Designing a minibinder against a twin-arginine translocation signal domain-containing protein from Actinomycetes

Target sequence, possibly a single domain of the protein: MDRRDVLRLSAAAGAASALTLQGVSFAHAEERAGRGVGGEESRTVRGRLPNGAPDFVHLPVEVPRGVRELAVSYSYDRPAVPSGTPGNALDIGIFDERGTAAGGRGFRGWSGGFRTEFAISAERATPGYLPGPVRPGAWHVVLGPYTVAPQGMEYEVTVTLRYGKQGPSPAPAYPPERA

Starting binder: SEEERRREALEELIEALEDLAYEYGDNDNILSRIDFLKFKAEKGPGTVEEFYEEWEEMMEFIEELEEQ

In silico complex, binder last:
Amino acid sequence: MDRRDVLRLSAAAGAASALTLQGVSFAHAEERAGRGVGGEESRTVRGRLPNGAPDFVHLPVEVPRGVRELAVSYSYDRPAVPSGTPGNALDIGIFDERGTAAGGRGFRGWSGGFRTEFAISAERATPGYLPGPVRPGAWHVVLGPYTVAPQGMEYEVTVTLRYGKQGPSPAPAYPPERA
Amino acid sequence: SEEERRREALEELIEALEDLAYEYGDNDNILSRIDFLKFKAEKGPGTVEEFYEEWEEMMEFIEELEEQ
Repeated sequence: MDRRDVLRLSAAAGAASALTLQGVSFAHAEERAGRGVGGEESRTVRGRLPNGAPDFVHLPVEVPRGVRELAVSYSYDRPAVPSGTPGNALDIGIFDERGTAAGGRGFRGWSGGFRTEFAISAERATPGYLPGPVRPGAWHVVLGPYTVAPQGMEYEVTVTLRYGKQGPSPAPAYPPERA
Repeated sequence: SEEERRREALEELIEALEDLAYEYGDNDNILSRIDFLKFKAEKGPGTVEEFYEEWEEMMEFIEELEEQ
């Protein structure tokens, strides 16, 4: 299996695997009383990556209408490894409703394991992430396993949606569609 | 060989990305995009053509941010 097929299978496997079944869904958020009032909702997804795992893991996040801010936090275990053996290192990023193409307009940011949380709203975002509208649609949290220990890696990702009115975005931090 | 040519092209791309990271070291959003593409180039498959296309998209992104 070449690396390209692994990337596609990782995305499809994420959709069909326990990661996809444990993906973050807020489908019922539109039925909540007080929509547009400052409520919030959190969901946590847990998973495991074996030693030798493929590049990216895409965790779909269904974002409903009315979200003012999207926040993500994550953690992963770091079991002891023999001297000279790489331990677990997991990077994270996010693509918005415009898609997951690596060079595409949906890229909202990427960070290494030293940053364990980030947030995006129209007015501001964590450094390394683009402020701009949190529009409804399929967003994807993307995990990049940089190294995976021989024991594998257990990870946990929490997505929090904060409802309310969106403020103005700094122009042009959110790149427009190409002309 | 074709595999050797691909490896050389990706090494050149990674060096170019590192040069850009040095040039844009005070811009977190540009650095974030560079770091992601470096990660992808180091770990991911893909054709050299795909990586050049992604480079072009990144350069457009940088240009758009600089126009702010």

All structures and binding effects described here were computed, and none was measured.

Round 1. Changing the starting binder, the initial reference, from N to H at position 29, F to T at 36 and L to S at 65 was predicted to be very harmful. No reliable pose emerged. On binder helix 2, N29 had hydrogen-bonded to the target's Y129 backbone, and F36 had nestled among target F56, F95, A102, F107 and W110. Small, polar threonine probably could not fill that hydrophobic pocket, though the substitutions were not separated.

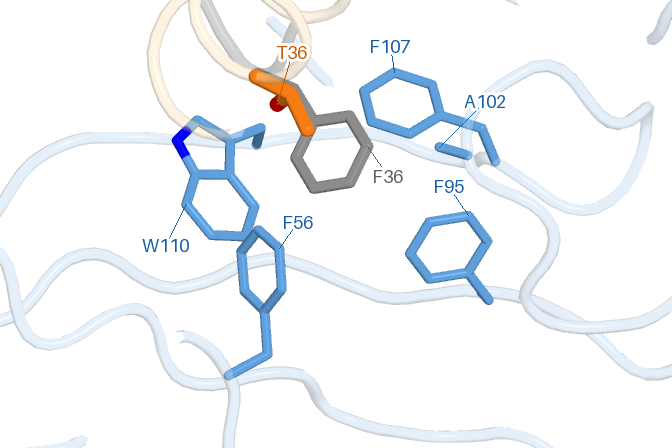
F to T at 36 beside target F56, F95, F107 and W110, with the old side chain gray, the new orange and the target blue. Dashes in these pictures mark polar contacts in a single prediction; a bond that most other predictions lack is treated as absent in the text.

Round 2. With S to I at position 32, F to M at 36 and E to A at 54, computed binding went down sharply. The binder could not be placed confidently. Isoleucine lacks the hydroxyl available to S32 for bonding to the target's W110 and G128 backbones, while methionine lacks F36's ring. Either loss could have mattered.

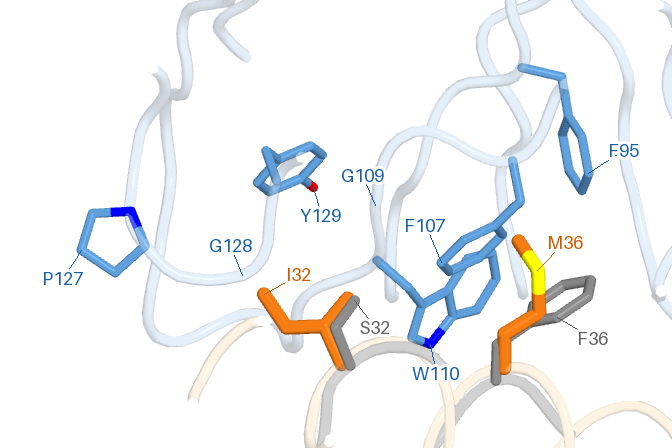
F to M at 36 and S to I at 32 near target F95, F107, W110 and G128.

Round 3. R to E at position 33 and D to N at 35 ranked far lower, again without a dependable pose. Binder D35 had only grazed target W110, whereas R33 had hydrogen-bonded to the A102 and G104 backbones and rested on F107. Glutamate cannot donate such bonds, making it the likelier culprit.

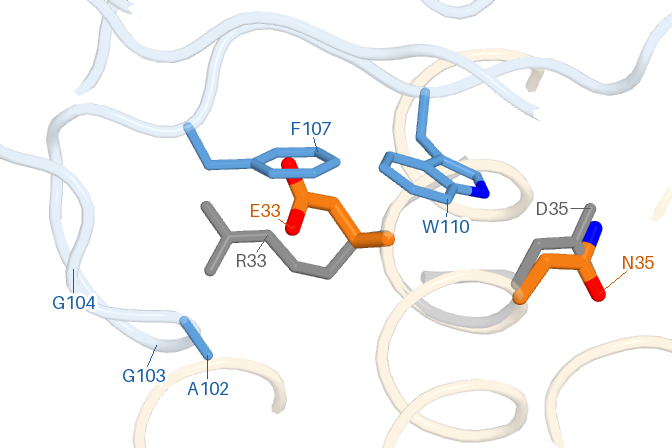
R to E at 33 and D to N at 35 near target A102, G104, F107 and W110.

Round 4. E to L at positions 42 and 54 was predicted to diminish binding greatly. Neither leucine held a steady contact, whereas binder E42 had brushed target Y146 and E54, on helix 3, had touched A102. The pose shifted, separating binder F36 from target F56 and breaking E57's salt bridge to target R178.

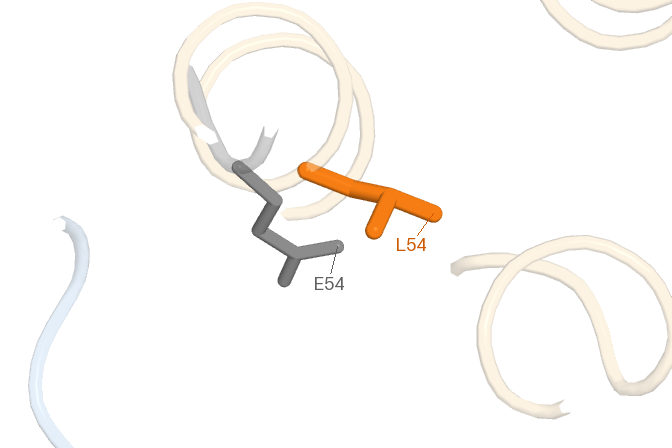
E to L at 54, with no target residue close enough to draw.

Round 5. A variant with S to V at position 32 and E to W at 64 was predicted to bind much worse. Binder V32 lay against target F107, G109, W110 and G128 but lost serine's hydrogen bonds. W64 traded a salt bridge with target R105 for packing around P172 and Y174, and the pose moved. Added hydrophobic contact apparently did not repay the polar losses.

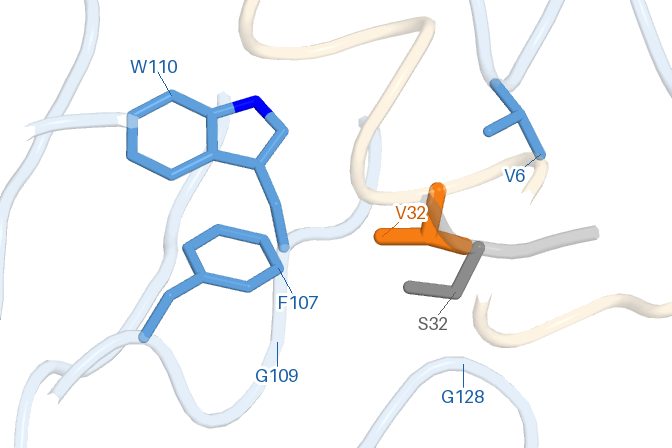
S to V at 32 among target F107, G109, W110 and G128.

Round 6. N to V at position 29 and L to I at 65 were together predicted to boost binding, and became part of the reference. Binder V29 gave up the bond to target Y129 but stayed against L130, a suitably nonpolar partner. On helix 3, I65 settled onto target P172, which leucine had only skimmed. Either fit could explain the gain.

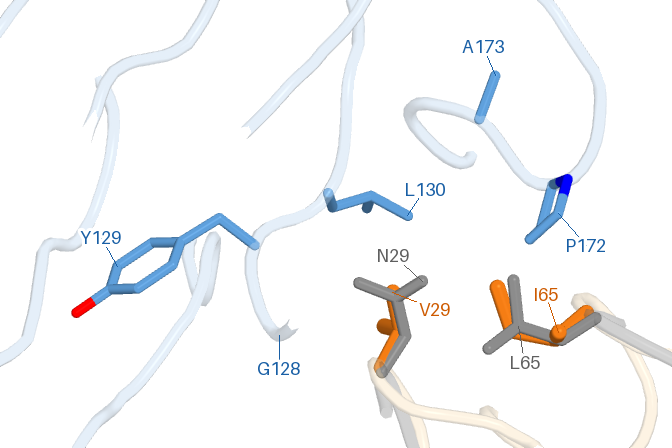
N to V at 29 and L to I at 65 near target Y129, L130 and P172.

Round 7. G to P at position 25 and K to Y at 40 were predicted to be harmless, leaving the reference in place. Binder loop position 25 made no lasting contact either way. Y40 lay on target F56 and A102 as lysine had, suggesting that a ring can stand in for lysine's hydrocarbon stem.

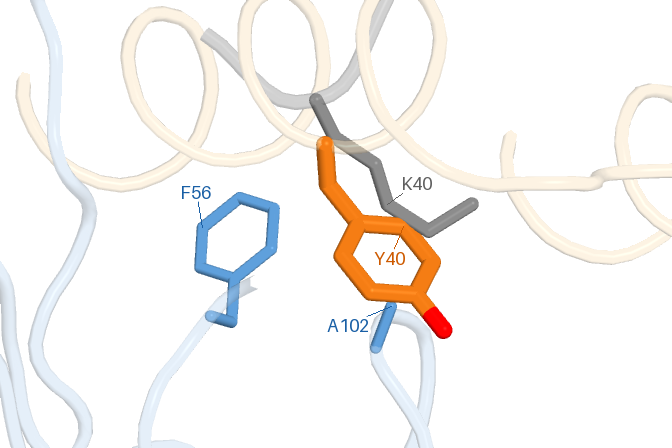
K to Y at 40 beside target F56 and A102.

Round 8. Computed binding fell steeply with D to P at position 28, V to N at 29 and E to L at 54. Binder N29 regained its bond to target Y129, but P28 lost aspartate's bond to G128. The pose shifted, and binder L54, R33 and F36 all lost interactions with target A102, hinting that this loop matters.

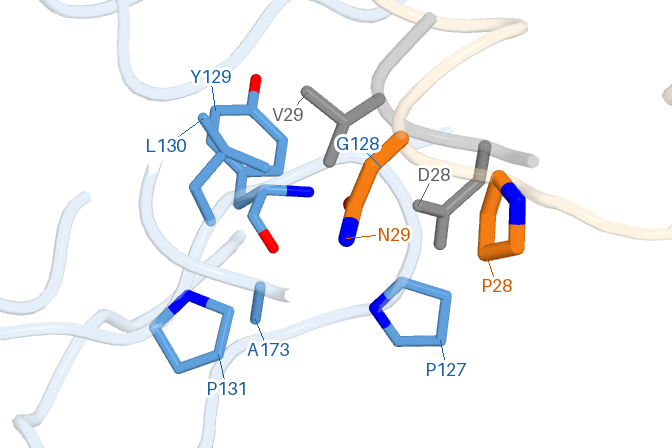
V to N at 29 and D to P at 28 near target P127, G128, Y129 and L130.

Round 9. G to I at position 44 with E to L at 54 ranked much lower. Binder G44 had scarcely reached target F56, and neither new residue engaged the target steadily. R33 and F36 again let go of target A102. Replacing glycine may have strained the binder's loop, though contacts cannot establish that.

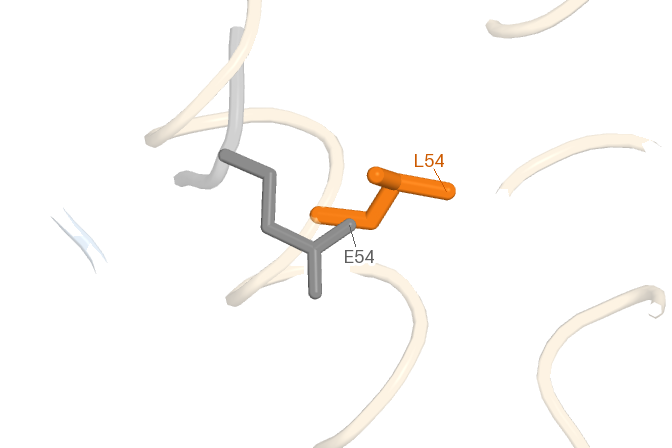
E to L at 54, with no target residue near enough to show.

Round 10. R to Q at position 33 and F to L at 39 were predicted to be strongly harmful. Binder Q33 hydrogen-bonded to target G103 instead of A102 and G104. On the same helix, L39 kept target F56, D91, G144 and Y146 but lost W110 and P145. Both replacements may have lacked reach.

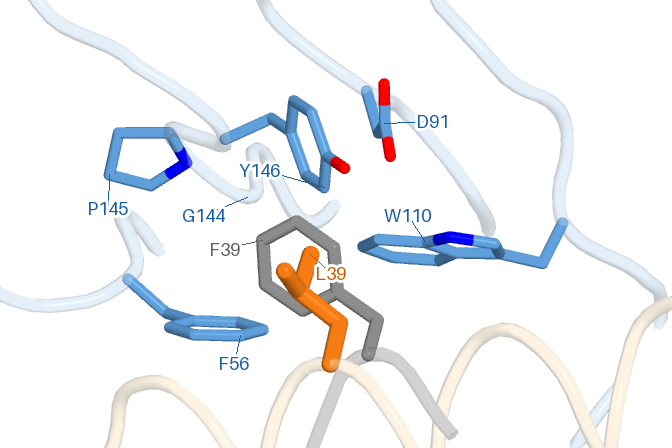
F to L at 39 among target F56, D91, W110 and Y146.

Round 11. D to K at position 28, F to L at 36 and E to K at 57 were predicted to diminish binding severely. No trustworthy pose remained. The aromatic pocket again lost the binder's ring, and K57 would presumably repel target R178, glutamate's former partner.

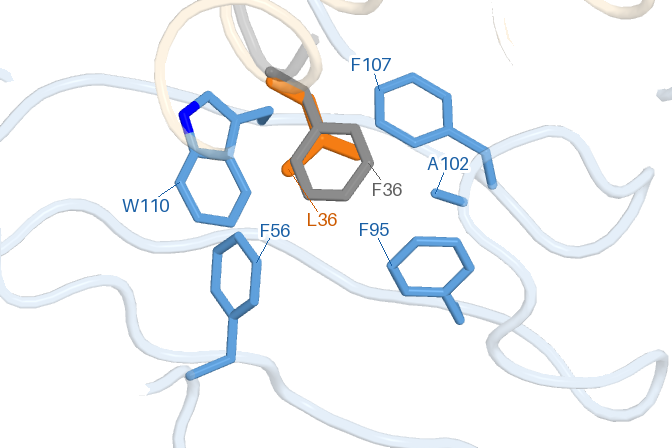
F to L at 36 among target F56, F95, F107 and W110.

Round 12. F to Q at position 39, K to Q at 40 and E to S at 54 were predicted to bind far worse in combination. Binder Q39 hydrogen-bonded to target D91 but left G144, P145 and Y146. Q40 lost target A102, while S54 bonded to its backbone. The new bonds seemingly could not replace the packing.

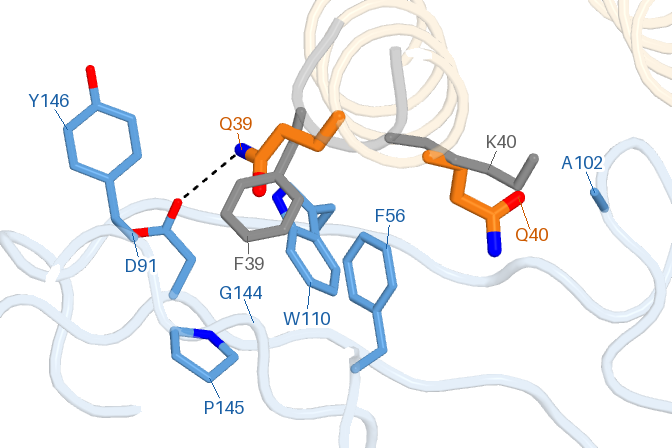
F to Q at 39 and K to Q at 40 near target F56, D91, A102 and Y146.

Round 13. D to P at position 28 and E to N at 57 left computed binding about level, and the reference stayed. Binder P28 kept only target P127, and N57 kept G103 without the R178 salt bridge. That bridge therefore looked dispensable, and proline alone seemed unlikely to explain round 8.

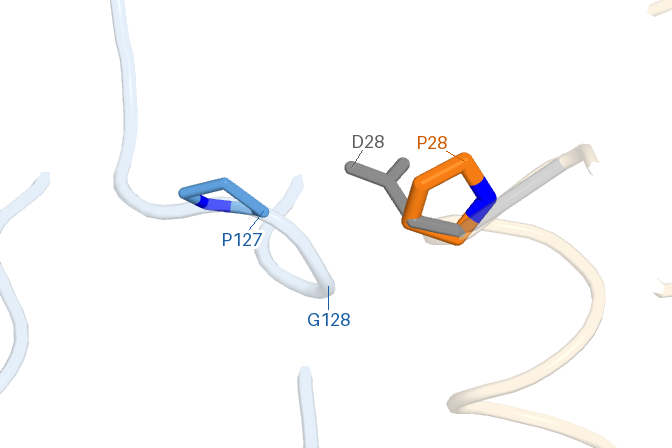
D to P at 28 beside target P127 and G128.

Round 14. F to M at position 39, P to N at 45 and E to Q at 57 were predicted to be helpful, giving a new reference. In a shifted pose, flexible M39 held target F56, W110, G144 and Y146. Binder loop residue N45 hydrogen-bonded to target D55 and touched F56, where proline had offered nothing steady. Q57 kept target G103 without the salt bridge. The loop's new attachment plausibly helped, but was never tested alone.

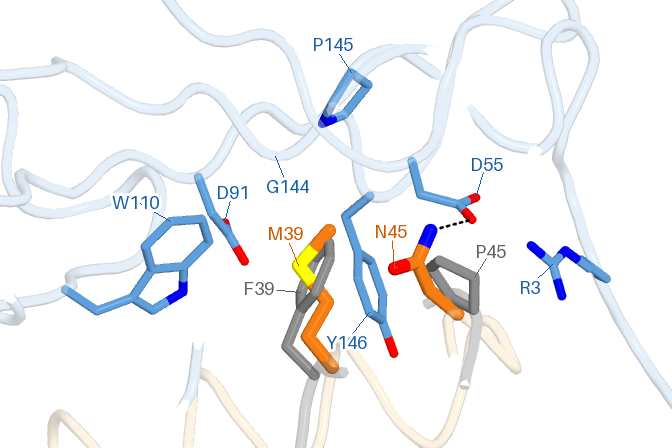
F to M at 39 and P to N at 45 near target D55, W110 and Y146.

Round 15. K to I at position 38 and K to Y at 40 ranked lower. Neither residue at 38 engaged the target, and Y40 preserved lysine's contacts. Yet the pose moved, pulling binder K43 from target Y146 and loosening N45 against D55. Given round 7, an indirect effect of I38 was possible.

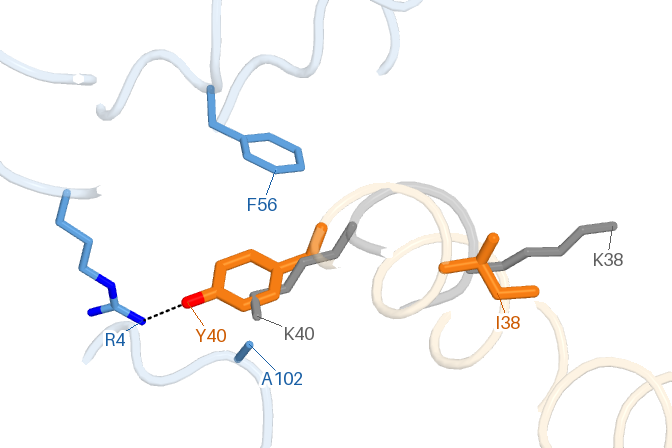
K to Y at 40 and K to I at 38, with target R4, F56 and A102.

Round 16. K to Y at position 40 and E to L at 54 were predicted to be harmless, but were not kept. Both retained their target contacts, while binder N45 packed less and E64 gained a salt bridge to target R178. Leucine touched A102 this time, so its effect apparently depended on context.

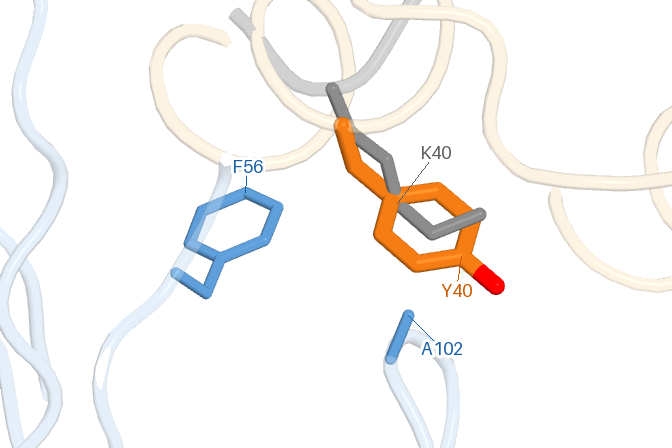
K to Y at 40 against target F56 and A102.

The best design came from round 14. Carrying V29, M39, N45, Q57 and I65, it had a confidently modelled interface and was predicted to bind far better than the start.

Final binder: SEEERRREALEELIEALEDLAYEYGDNDVILSRIDFLKMKAEKGNGTVEEFYEEWEQMMEFIEEIEEQ

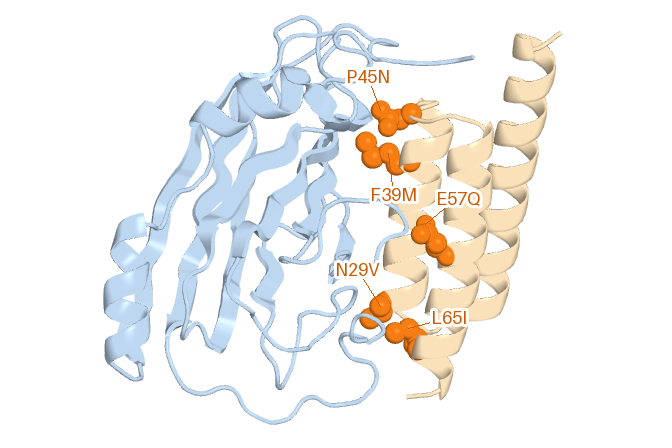
The final complex, with the target pale blue, the binder pale orange and side chains differing from the start as orange spheres.

For this target, the predictions favor an interface built on binder helix 2: phenylalanine at 36 in the aromatic pocket, small, hydrogen-bonding serine at 32 by target W110 and G128, and arginine at 33 against the A102 to G104 backbone. Every variant replacing one of these ranked far lower, though always alongside other substitutions. Position 39 appears to need a hydrophobic side chain spanning target W110 and Y146, with K43 also holding Y146.

At the edges, the predictions favor valine at 29 against target L130, isoleucine at 65 against P172 and a hydrogen-bond donor at 45 for D55. Position 40 can tolerate lysine or tyrosine, and 57 a neutral amide. They disfavor bulk at 32, leucine or glutamine at 39, charge reversals facing the target, and changes that loosen the binder's hold on target A102.